# Substitutions in a minibinder against a Pseudomonas cytoskeletal protein

The target is a polymer-forming cytoskeletal protein from Pseudomonas.

Target sequence: MKKLFAALLALLPLTSHADTTIVTGNSSVTINGKTYHGRNVSVSGNGNVVVDGVRQEGSLVGPITVVVNGDANSISTQSGDVRVQGGAKKVKTMSGDVHVAGNILGDVSTMSGDITAQVIKGGAHSETGDIGKGF

Starting binder: DLKEMKEFFLKIFRLLRKEKLDYIKKKYGENAKISKEEMKIIEKVINKKLFELFKKKFGIKDYDEFIKLALYFISN

A model of the two together, with the target as the first chain:
Amino acid sequence: MKKLFAALLALLPLTSHADTTIVTGNSSVTINGKTYHGRNVSVSGNGNVVVDGVRQEGSLVGPITVVVNGDANSISTQSGDVRVQGGAKKVKTMSGDVHVAGNILGDVSTMSGDITAQVIKGGAHSETGDIGKGF
Amino acid sequence: DLKEMKEFFLKIFRLLRKEKLDYIKKKYGENAKISKEEMKIIEKVINKKLFELFKKKFGIKDYDEFIKLALYFISN
């Protein structure tokens, strides 16, 4: 393991929060291998998964990976990676990567995460992340 | 006010990110490669520091509320 990564791991106790991710829409959502069914699926900073206001059992720790099994309405993620098998209306990320297989109908914004889609019909804003077409 | 909070967030985030990257370059070399996973860790540390500043300056005491604001600021 490189010295930089080891030094960064020593900082992890200072970040006592899990990745925050919020997905809205009508498609099921798979988070770290478990599938949830609802219109609003989120992971809070303490690792709790909430589906349509109902807290699910267990808590997630560490990085999260999200798959939307169809179209999404809104996707917001801090550092979790999100893959959408259909299209989306709006995408926001701080450092997580978001791959949308179809079109994004509205706005996209990123600090440093990459956002890919077929066509982005809304505005695109990026500080340092790449926004573009992905295959 | 949201405009003041946004300007403060972006200004301090950019300053802290530059400070962390400069420190890494000084300690591990100017050509040190930082992976996406390592950058995610760095940004989580920055967000924790910004959250503490938001608590002191704006009274935002809930971390989830702070992150929702941050996501709003990058889209507006």
């Amino acid at each position: 393991m490189k010295k930089l990564f080891a030094a960064l791991l020593a900082l992890l106790p200072l970040t006592s929060h899990a990745d925050t991710t919020i997905v809205t829409g009508n498609s099921s959502v798979t988070i770290n291998g478990k599938t949830y069914h609802g219109r609003n699926v989120s992971v809070s900073g303490n690792g709790n998964v909430v589906v349509d206001g109902v807290r699910q059992e267990g808590s997630l720790v560490g990085p999260i990976t999200v798959v939307v099994n169809g179209d999404a309405n809104s996707i917001s993620t801090q550092s979790g990676d999100v893959r959408v098998q259909g299209g989306a209306k709006k995408v926001k990320t701080m450092s997580g990567d978001v791959h949308v297989a179809g079109n994004i109908l509205g706005d996209v914004s990123t600090m440093s995460g990459d956002i890919t889609a077929q066509v982005i019909k809304g505005g695109a804003h990026s500080e340092t992340g790449d926004i573009g077409k992905g295959f | 006010d949201l405009k003041e909070m946004k300007e403060f967030f972006l200004k301090i985030f950019r300053l802290l990110r530059k400070e962390k990257l400069d420190y890494i370059k000084k300690k591990y070399g100017e050509n040190a490669k930082i992976s996406k996973e390592e950058m995610k860790i760095i940004e989580k540390v920055i967000n924790k520091k910004l959250f503490e500043l938001f608590k002191k300056k704006f009274g935002i005491k809930d971390y989830d509320e702070f992150i929702k604001l941050a996501l709003y600021f990058i889209s507006n």

All structures and binding outcomes here are computed predictions, not measurements.

## Lys44Gly + Ser75His

Binder Lys44 touches target Thr15 and forms a salt bridge with Asp19; binder Ser75 touches target Lys92. True or false: this candidate is predicted to bind less well than the starting design.

Result: True, far less well. No reliable bound arrangement emerges, possibly because glycine removes the salt bridge and destabilizes helix 2. The start remains the incumbent, the best design so far.

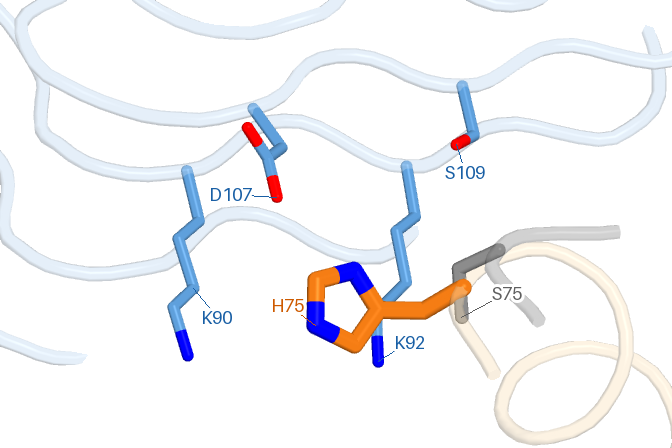
Ser75His near target Lys92 and Ser109, with the old side chain gray, the new orange and target residues blue. Throughout, dashed lines are the polar contacts of just the one model drawn; the text counts only contacts that most of the models share.

## Arg17Ile + Lys48Asn

Binder Arg17, in helix 1, hydrogen-bonds to target Thr128; binder Lys48 grazes target Leu14 and Ser16. Is this candidate an improvement or a regression?

Result: A large predicted regression. The binder's placement becomes uncertain, perhaps partly because isoleucine's side chain cannot hydrogen-bond.

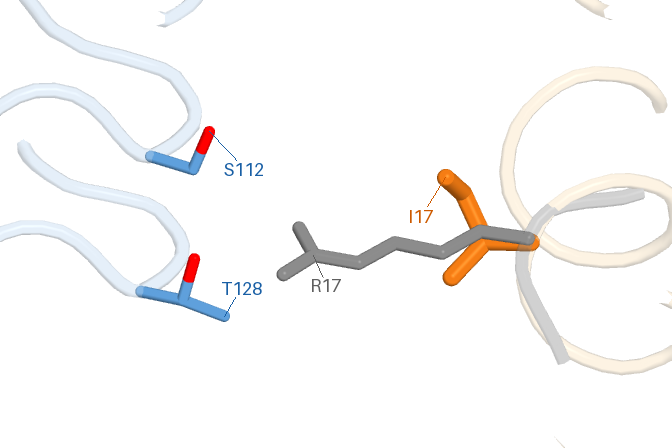
Arg17Ile overlaid on the incumbent's pose, near target Ser112 and Thr128.

## Glu43Asn + Ser75Thr

Binder Glu43, in helix 2, hydrogen-bonds to target Ser112; Ser75, in the binder's tail, meets target Lys92. Do these substitutions reduce the binder's hold?

Result: Yes, the predicted hold is reduced, with no dependable complex. The shorter asparagine may fail to reach Ser112.

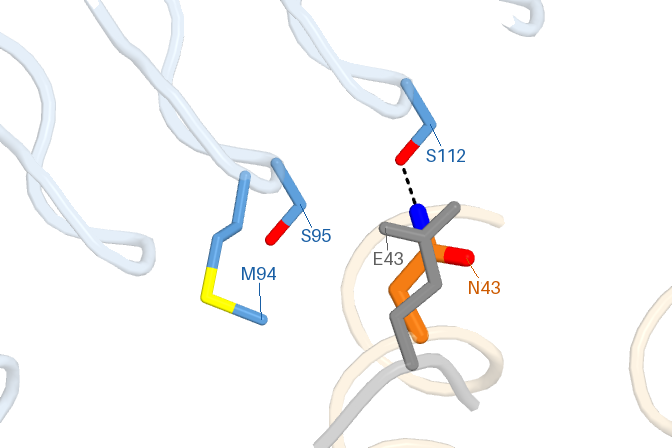
Glu43Asn near target Ser95 and Ser112.

## Phe13Trp + Tyr23Glu

In binder helix 1, Phe13 rests against target Met111, while Tyr23 makes no lasting contact. Is this candidate a stronger or weaker binder than the incumbent?

Result: A stronger one, as modelled, and both substitutions carry forward. Trp13 keeps target Met111 and adds Glu127; binder Glu23 has no steady partner. The larger ring plausibly covers more surface, though neither substitution is tested alone.

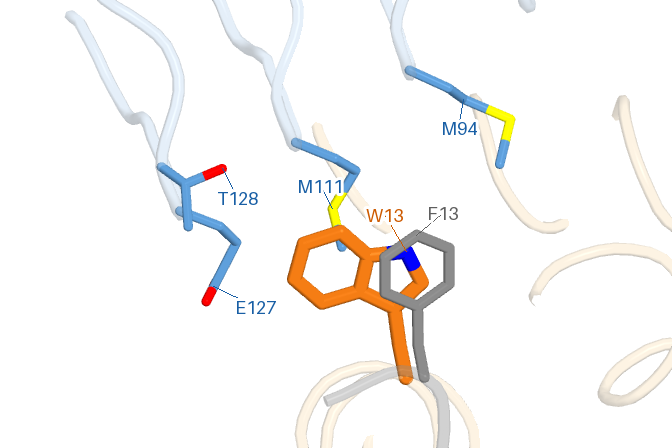
Phe13Trp near target Met111 and Glu127.

## Ile41Lys + Leu71Phe + Tyr72Asp

Binder Ile41 touches target Phe5 and Leu8. In helix 3, Leu71 meets target Ser76, Thr93 and Met94, and binder Tyr72 brushes target Lys92. Would this candidate bind less well than the incumbent?

Result: No, it is predicted to bind better and becomes the incumbent. Phe71 lies against target Ser76, Thr77, Gln78 and Met94. Target Lys92 gains a salt bridge with binder Asp72 and a hydrogen bond with binder Ser75. Together these may outweigh the packing lost at position 41 and elsewhere.

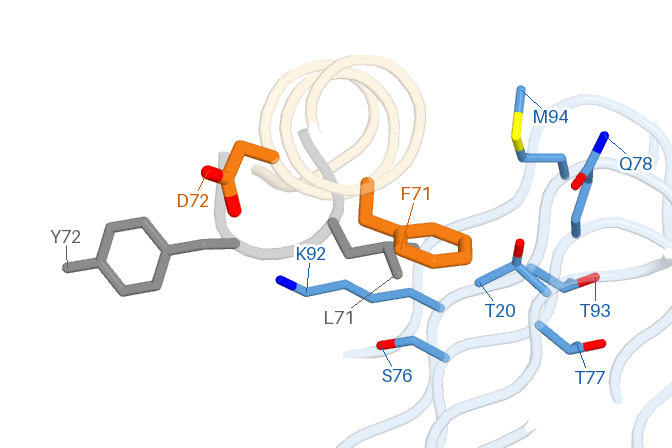
Leu71Phe + Tyr72Asp near target Gln78, Lys92 and Met94.

## Glu19Trp + Ser75Tyr

Binder Glu19 has no steady partner; binder Ser75 now hydrogen-bonds to target Lys92. Would this pair mature affinity?

Result: No, predicted affinity erodes sharply, and no convincing complex forms. Tyrosine may be too bulky for serine's place.

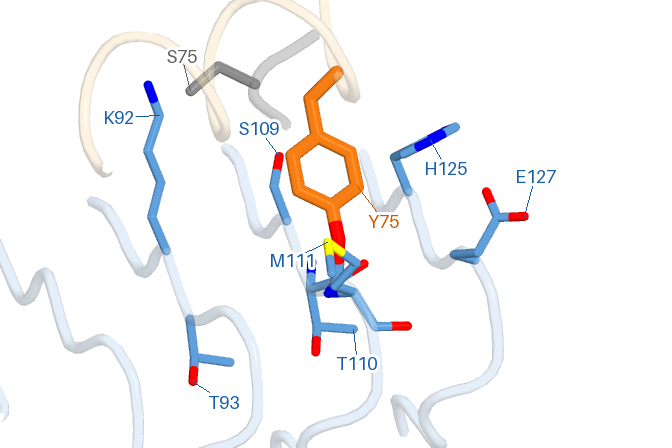
Ser75Tyr near target Lys92, Ser109 and Met111.

## Phe9Thr + Glu43Ala + Tyr63Leu

Binder Phe9 grazes target Met94 and Met111. Glu43 hydrogen-bonds to target Ser112, and Tyr63, in binder helix 3, touches target His17 and hydrogen-bonds to Gln78. True or false: this candidate no longer binds as well as the incumbent.

Result: True, predicted binding is far weaker, with no trustworthy placement. Removing both hydrogen-bonding side chains probably contributes.

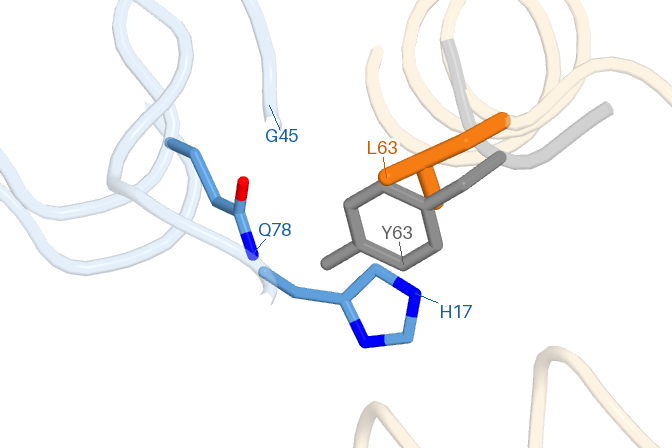
Tyr63Leu overlaid on the incumbent's pose, near target His17 and Gln78.

## Glu43Gly + Tyr63Ile + Phe71Tyr

Binder Glu43 and Tyr63 hydrogen-bond to target Ser112 and Gln78, respectively; Phe71 covers target Ser76 through Gln78 and Met94. Does binding improve or regress?

Result: It regresses greatly in the prediction, leaving the arrangement uncertain. The same hydrogen-bonding groups disappear, so the effect of Tyr71's added hydroxyl cannot be separated.

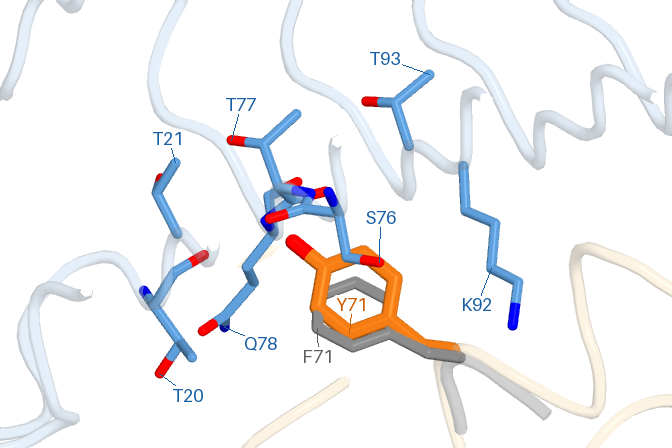
Phe71Tyr overlaid on the incumbent's pose, near target Ser76, Thr77 and Gln78.

## Lys68Tyr + Phe71Met

Binder Lys68 skims target Ile22, one helical turn from where Phe71 meets target Ser76 through Gln78 and Met94. Does this pair loosen the hold?

Result: Yes, the modelled hold is looser. Yet Tyr68 settles against Ile22 and Met71 keeps phenylalanine's partners, so the contacts do not explain the loss.

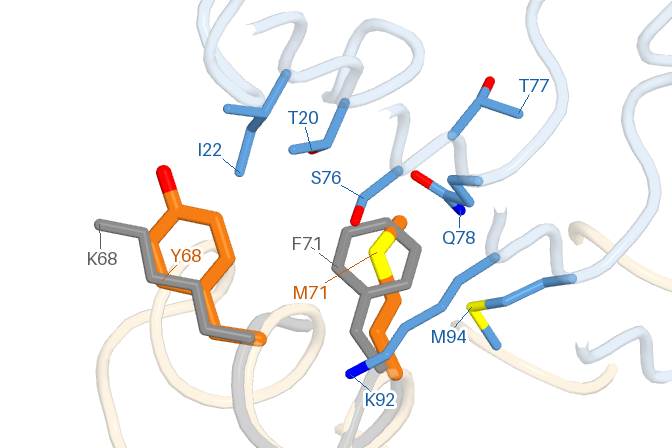
Lys68Tyr + Phe71Met near target Ile22, Gln78 and Met94.

## Tyr63Gly + Phe71Asn

Both binder rings contact target Gln78, with Tyr63 also against target His17 and Phe71 against target Met94. Which describes this candidate: stronger or weaker?

Result: Much weaker, by prediction. Gly63 loses contact, Asn71 touches target Lys92 instead, and the binder shifts, breaking salt bridges to target Asp81 and Asp97. The rings may help position helix 3.

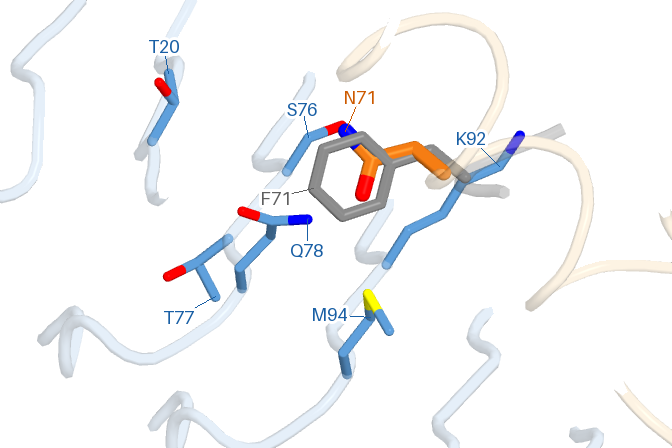
Phe71Asn near target Gln78, Lys92 and Met94.

## Leu10Ile + Glu19Tyr + Glu43Trp

On the binder, Leu10 touches target Met111, Glu19 lacks a partner, and Glu43 hydrogen-bonds to target Ser112. Would this candidate bind less well?

Result: Yes, it is expected to bind less well. Ile10 keeps Met111, Tyr19 stays free, and Trp43 retains the hydrogen bond while adding target Ser95. Binder Ala70 loses target Met94, but the contacts offer no clear explanation.

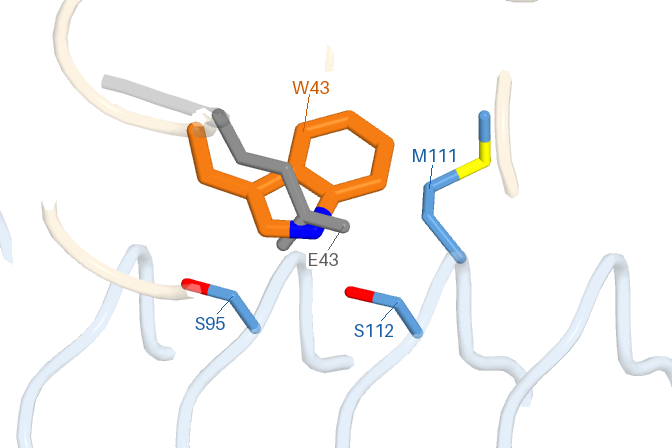
Glu43Trp near target Ser95 and Ser112.

## Lys48Glu + Asn76His

Lys48, in binder helix 2, only brushes target Leu12 and His17; the binder's terminal Asn76 touches target His125. Is this an affinity-maturing change?

Result: Yes, predicted affinity rises, and this candidate becomes the incumbent. Glu48 meets target Thr15 and hydrogen-bonds to His17, whose backbone now bonds to binder Lys44. His76 keeps target His125. The added polar contacts may explain the gain, although His76 could contribute.

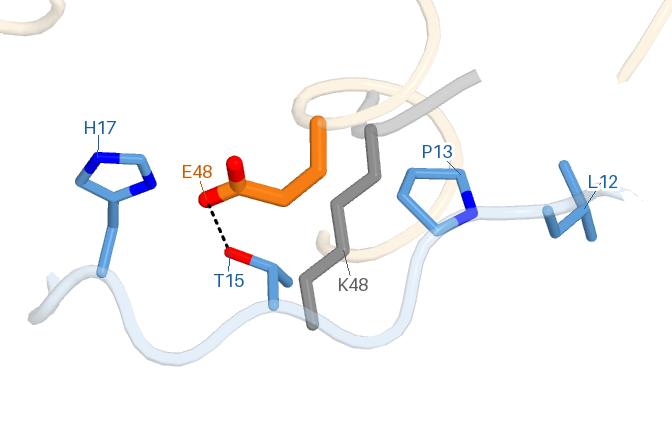
Lys48Glu near target Thr15 and His17.

## Phe71His + His76Gln

Binder Phe71 covers target Ser76 through Gln78 and Met94; binder His76 leans on target His125. True or false: this candidate binds less well than the incumbent.

Result: True, by a wide predicted margin. His71 hydrogen-bonds to target Ser76 and Thr77, but the binder shifts, losing bonds to target His17 and Asp19, and Gln76 scarcely reaches His125. A polar ring at 71 may favor a poorer alignment.

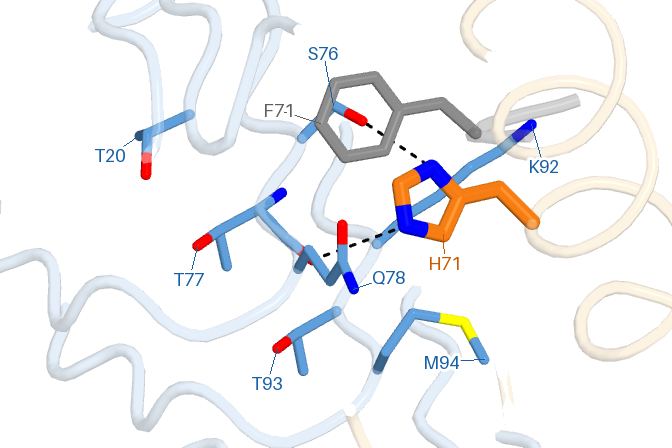
Phe71His near target Ser76, Thr77 and Met94.

## Phe51Met + Ser75Ile

Binder Phe51 rests on target His17, and binder Ser75 hydrogen-bonds to target Lys92. Is this an improvement or a regression?

Result: A large computed regression. The binder shifts, with Met51 meeting target Met94 and Ile75 meeting target Ser109 through Met111. Losing the ring and the hydroxyl may release the earlier alignment.

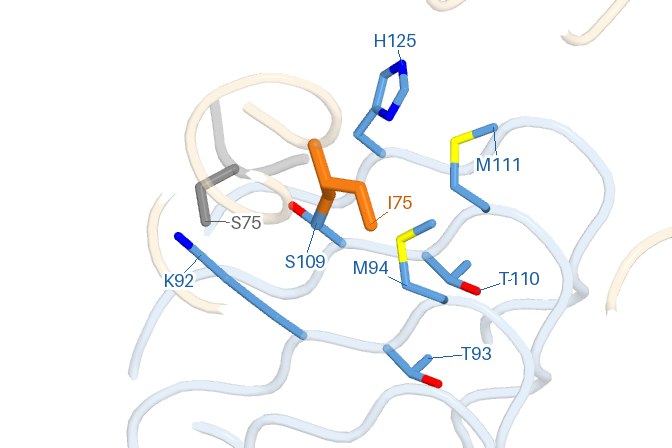
Ser75Ile near target Lys92, Ser109 and Met111.

## Glu23Asn + Tyr63Gln + Ser75Gln

Binder Glu23 lacks a partner, Tyr63 contacts target His17, Gly45 and Gln78, and binder Ser75 bonds to target Lys92. Do these substitutions reduce the hold?

Result: Yes, the predicted hold weakens. Asn23 stays free, while Gln63 hydrogen-bonds to target His17 and Gln75 to target Lys90 and Lys92. These bonds apparently cannot offset losses that include tyrosine's bond to Gln78 and binder Asp72's salt bridge.

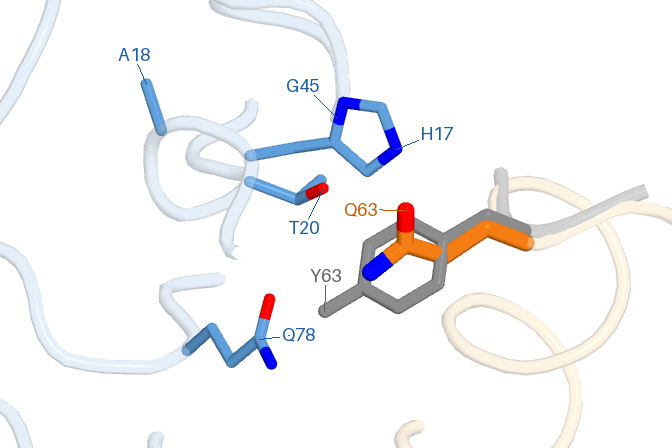
Tyr63Gln near target His17, Gly45 and Gln78.

## Glu23Arg + Tyr63Arg

Binder Glu23 makes no lasting contact, whereas Tyr63 links target His17, Gly45 and Gln78. Is this candidate stronger or weaker than the incumbent?

Result: Weaker, as modelled. Neither arginine engages the target steadily, and other binder residues lose contacts with His17 and Gly45. This suggests that tyrosine helps organize the patch.

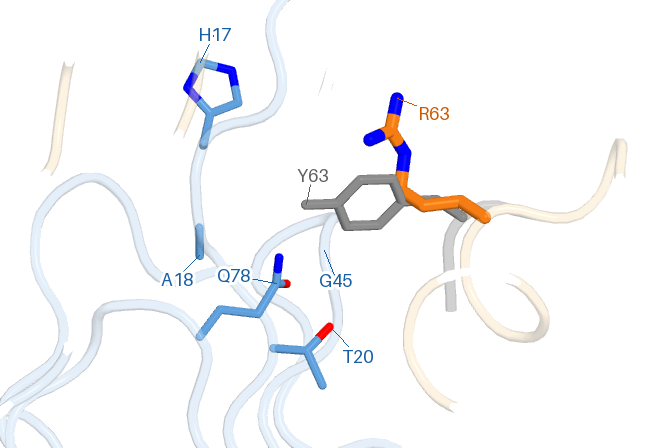
Tyr63Arg near target His17, Gly45 and Gln78.

## The final design and what the target favors

The best design is the Lys48Glu + Asn76His candidate, which also carries Phe13Trp + Tyr23Glu and Ile41Lys + Leu71Phe + Tyr72Asp. It is predicted to bind far better than the start.

Final binder: DLKEMKEFFLKIWRLLRKEKLDEIKKKYGENAKISKEEMKKIEKVINEKLFELFKKKFGIKDYDEFIKLAFDFISH

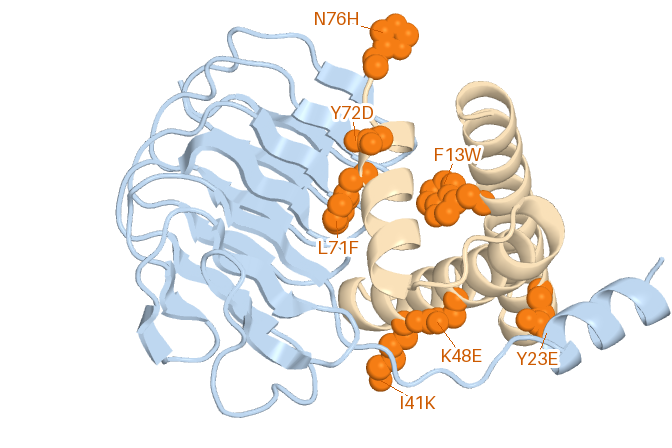
The final complex, with the target pale blue, the binder pale orange and substituted side chains as orange spheres.

The predictions favor aromatic binder side chains at three sites: Trp13 against target Met111 and Glu127, Tyr63 between target His17 and Gln78, and Phe71 against target Ser76 through Gln78 and Met94. They also favor well-matched polar groups: Glu43 for target Ser112, Glu48 for target His17, and Asp72 with a small Ser75 for target Lys92. Binder Arg14, Lys36, Lys40 and Lys44 supply positive partners for the target's acidic residues.

Candidates fare worse in the predictions when they enlarge Ser75, replace Glu43 or Tyr63, or trade Phe71 for a polar or flexible side chain. Because substitutions always come in groups, these preferences are inferences. Overall, the predictions favor adding contacts while preserving the binder's alignment, since new hydrogen bonds alone do not ensure a gain.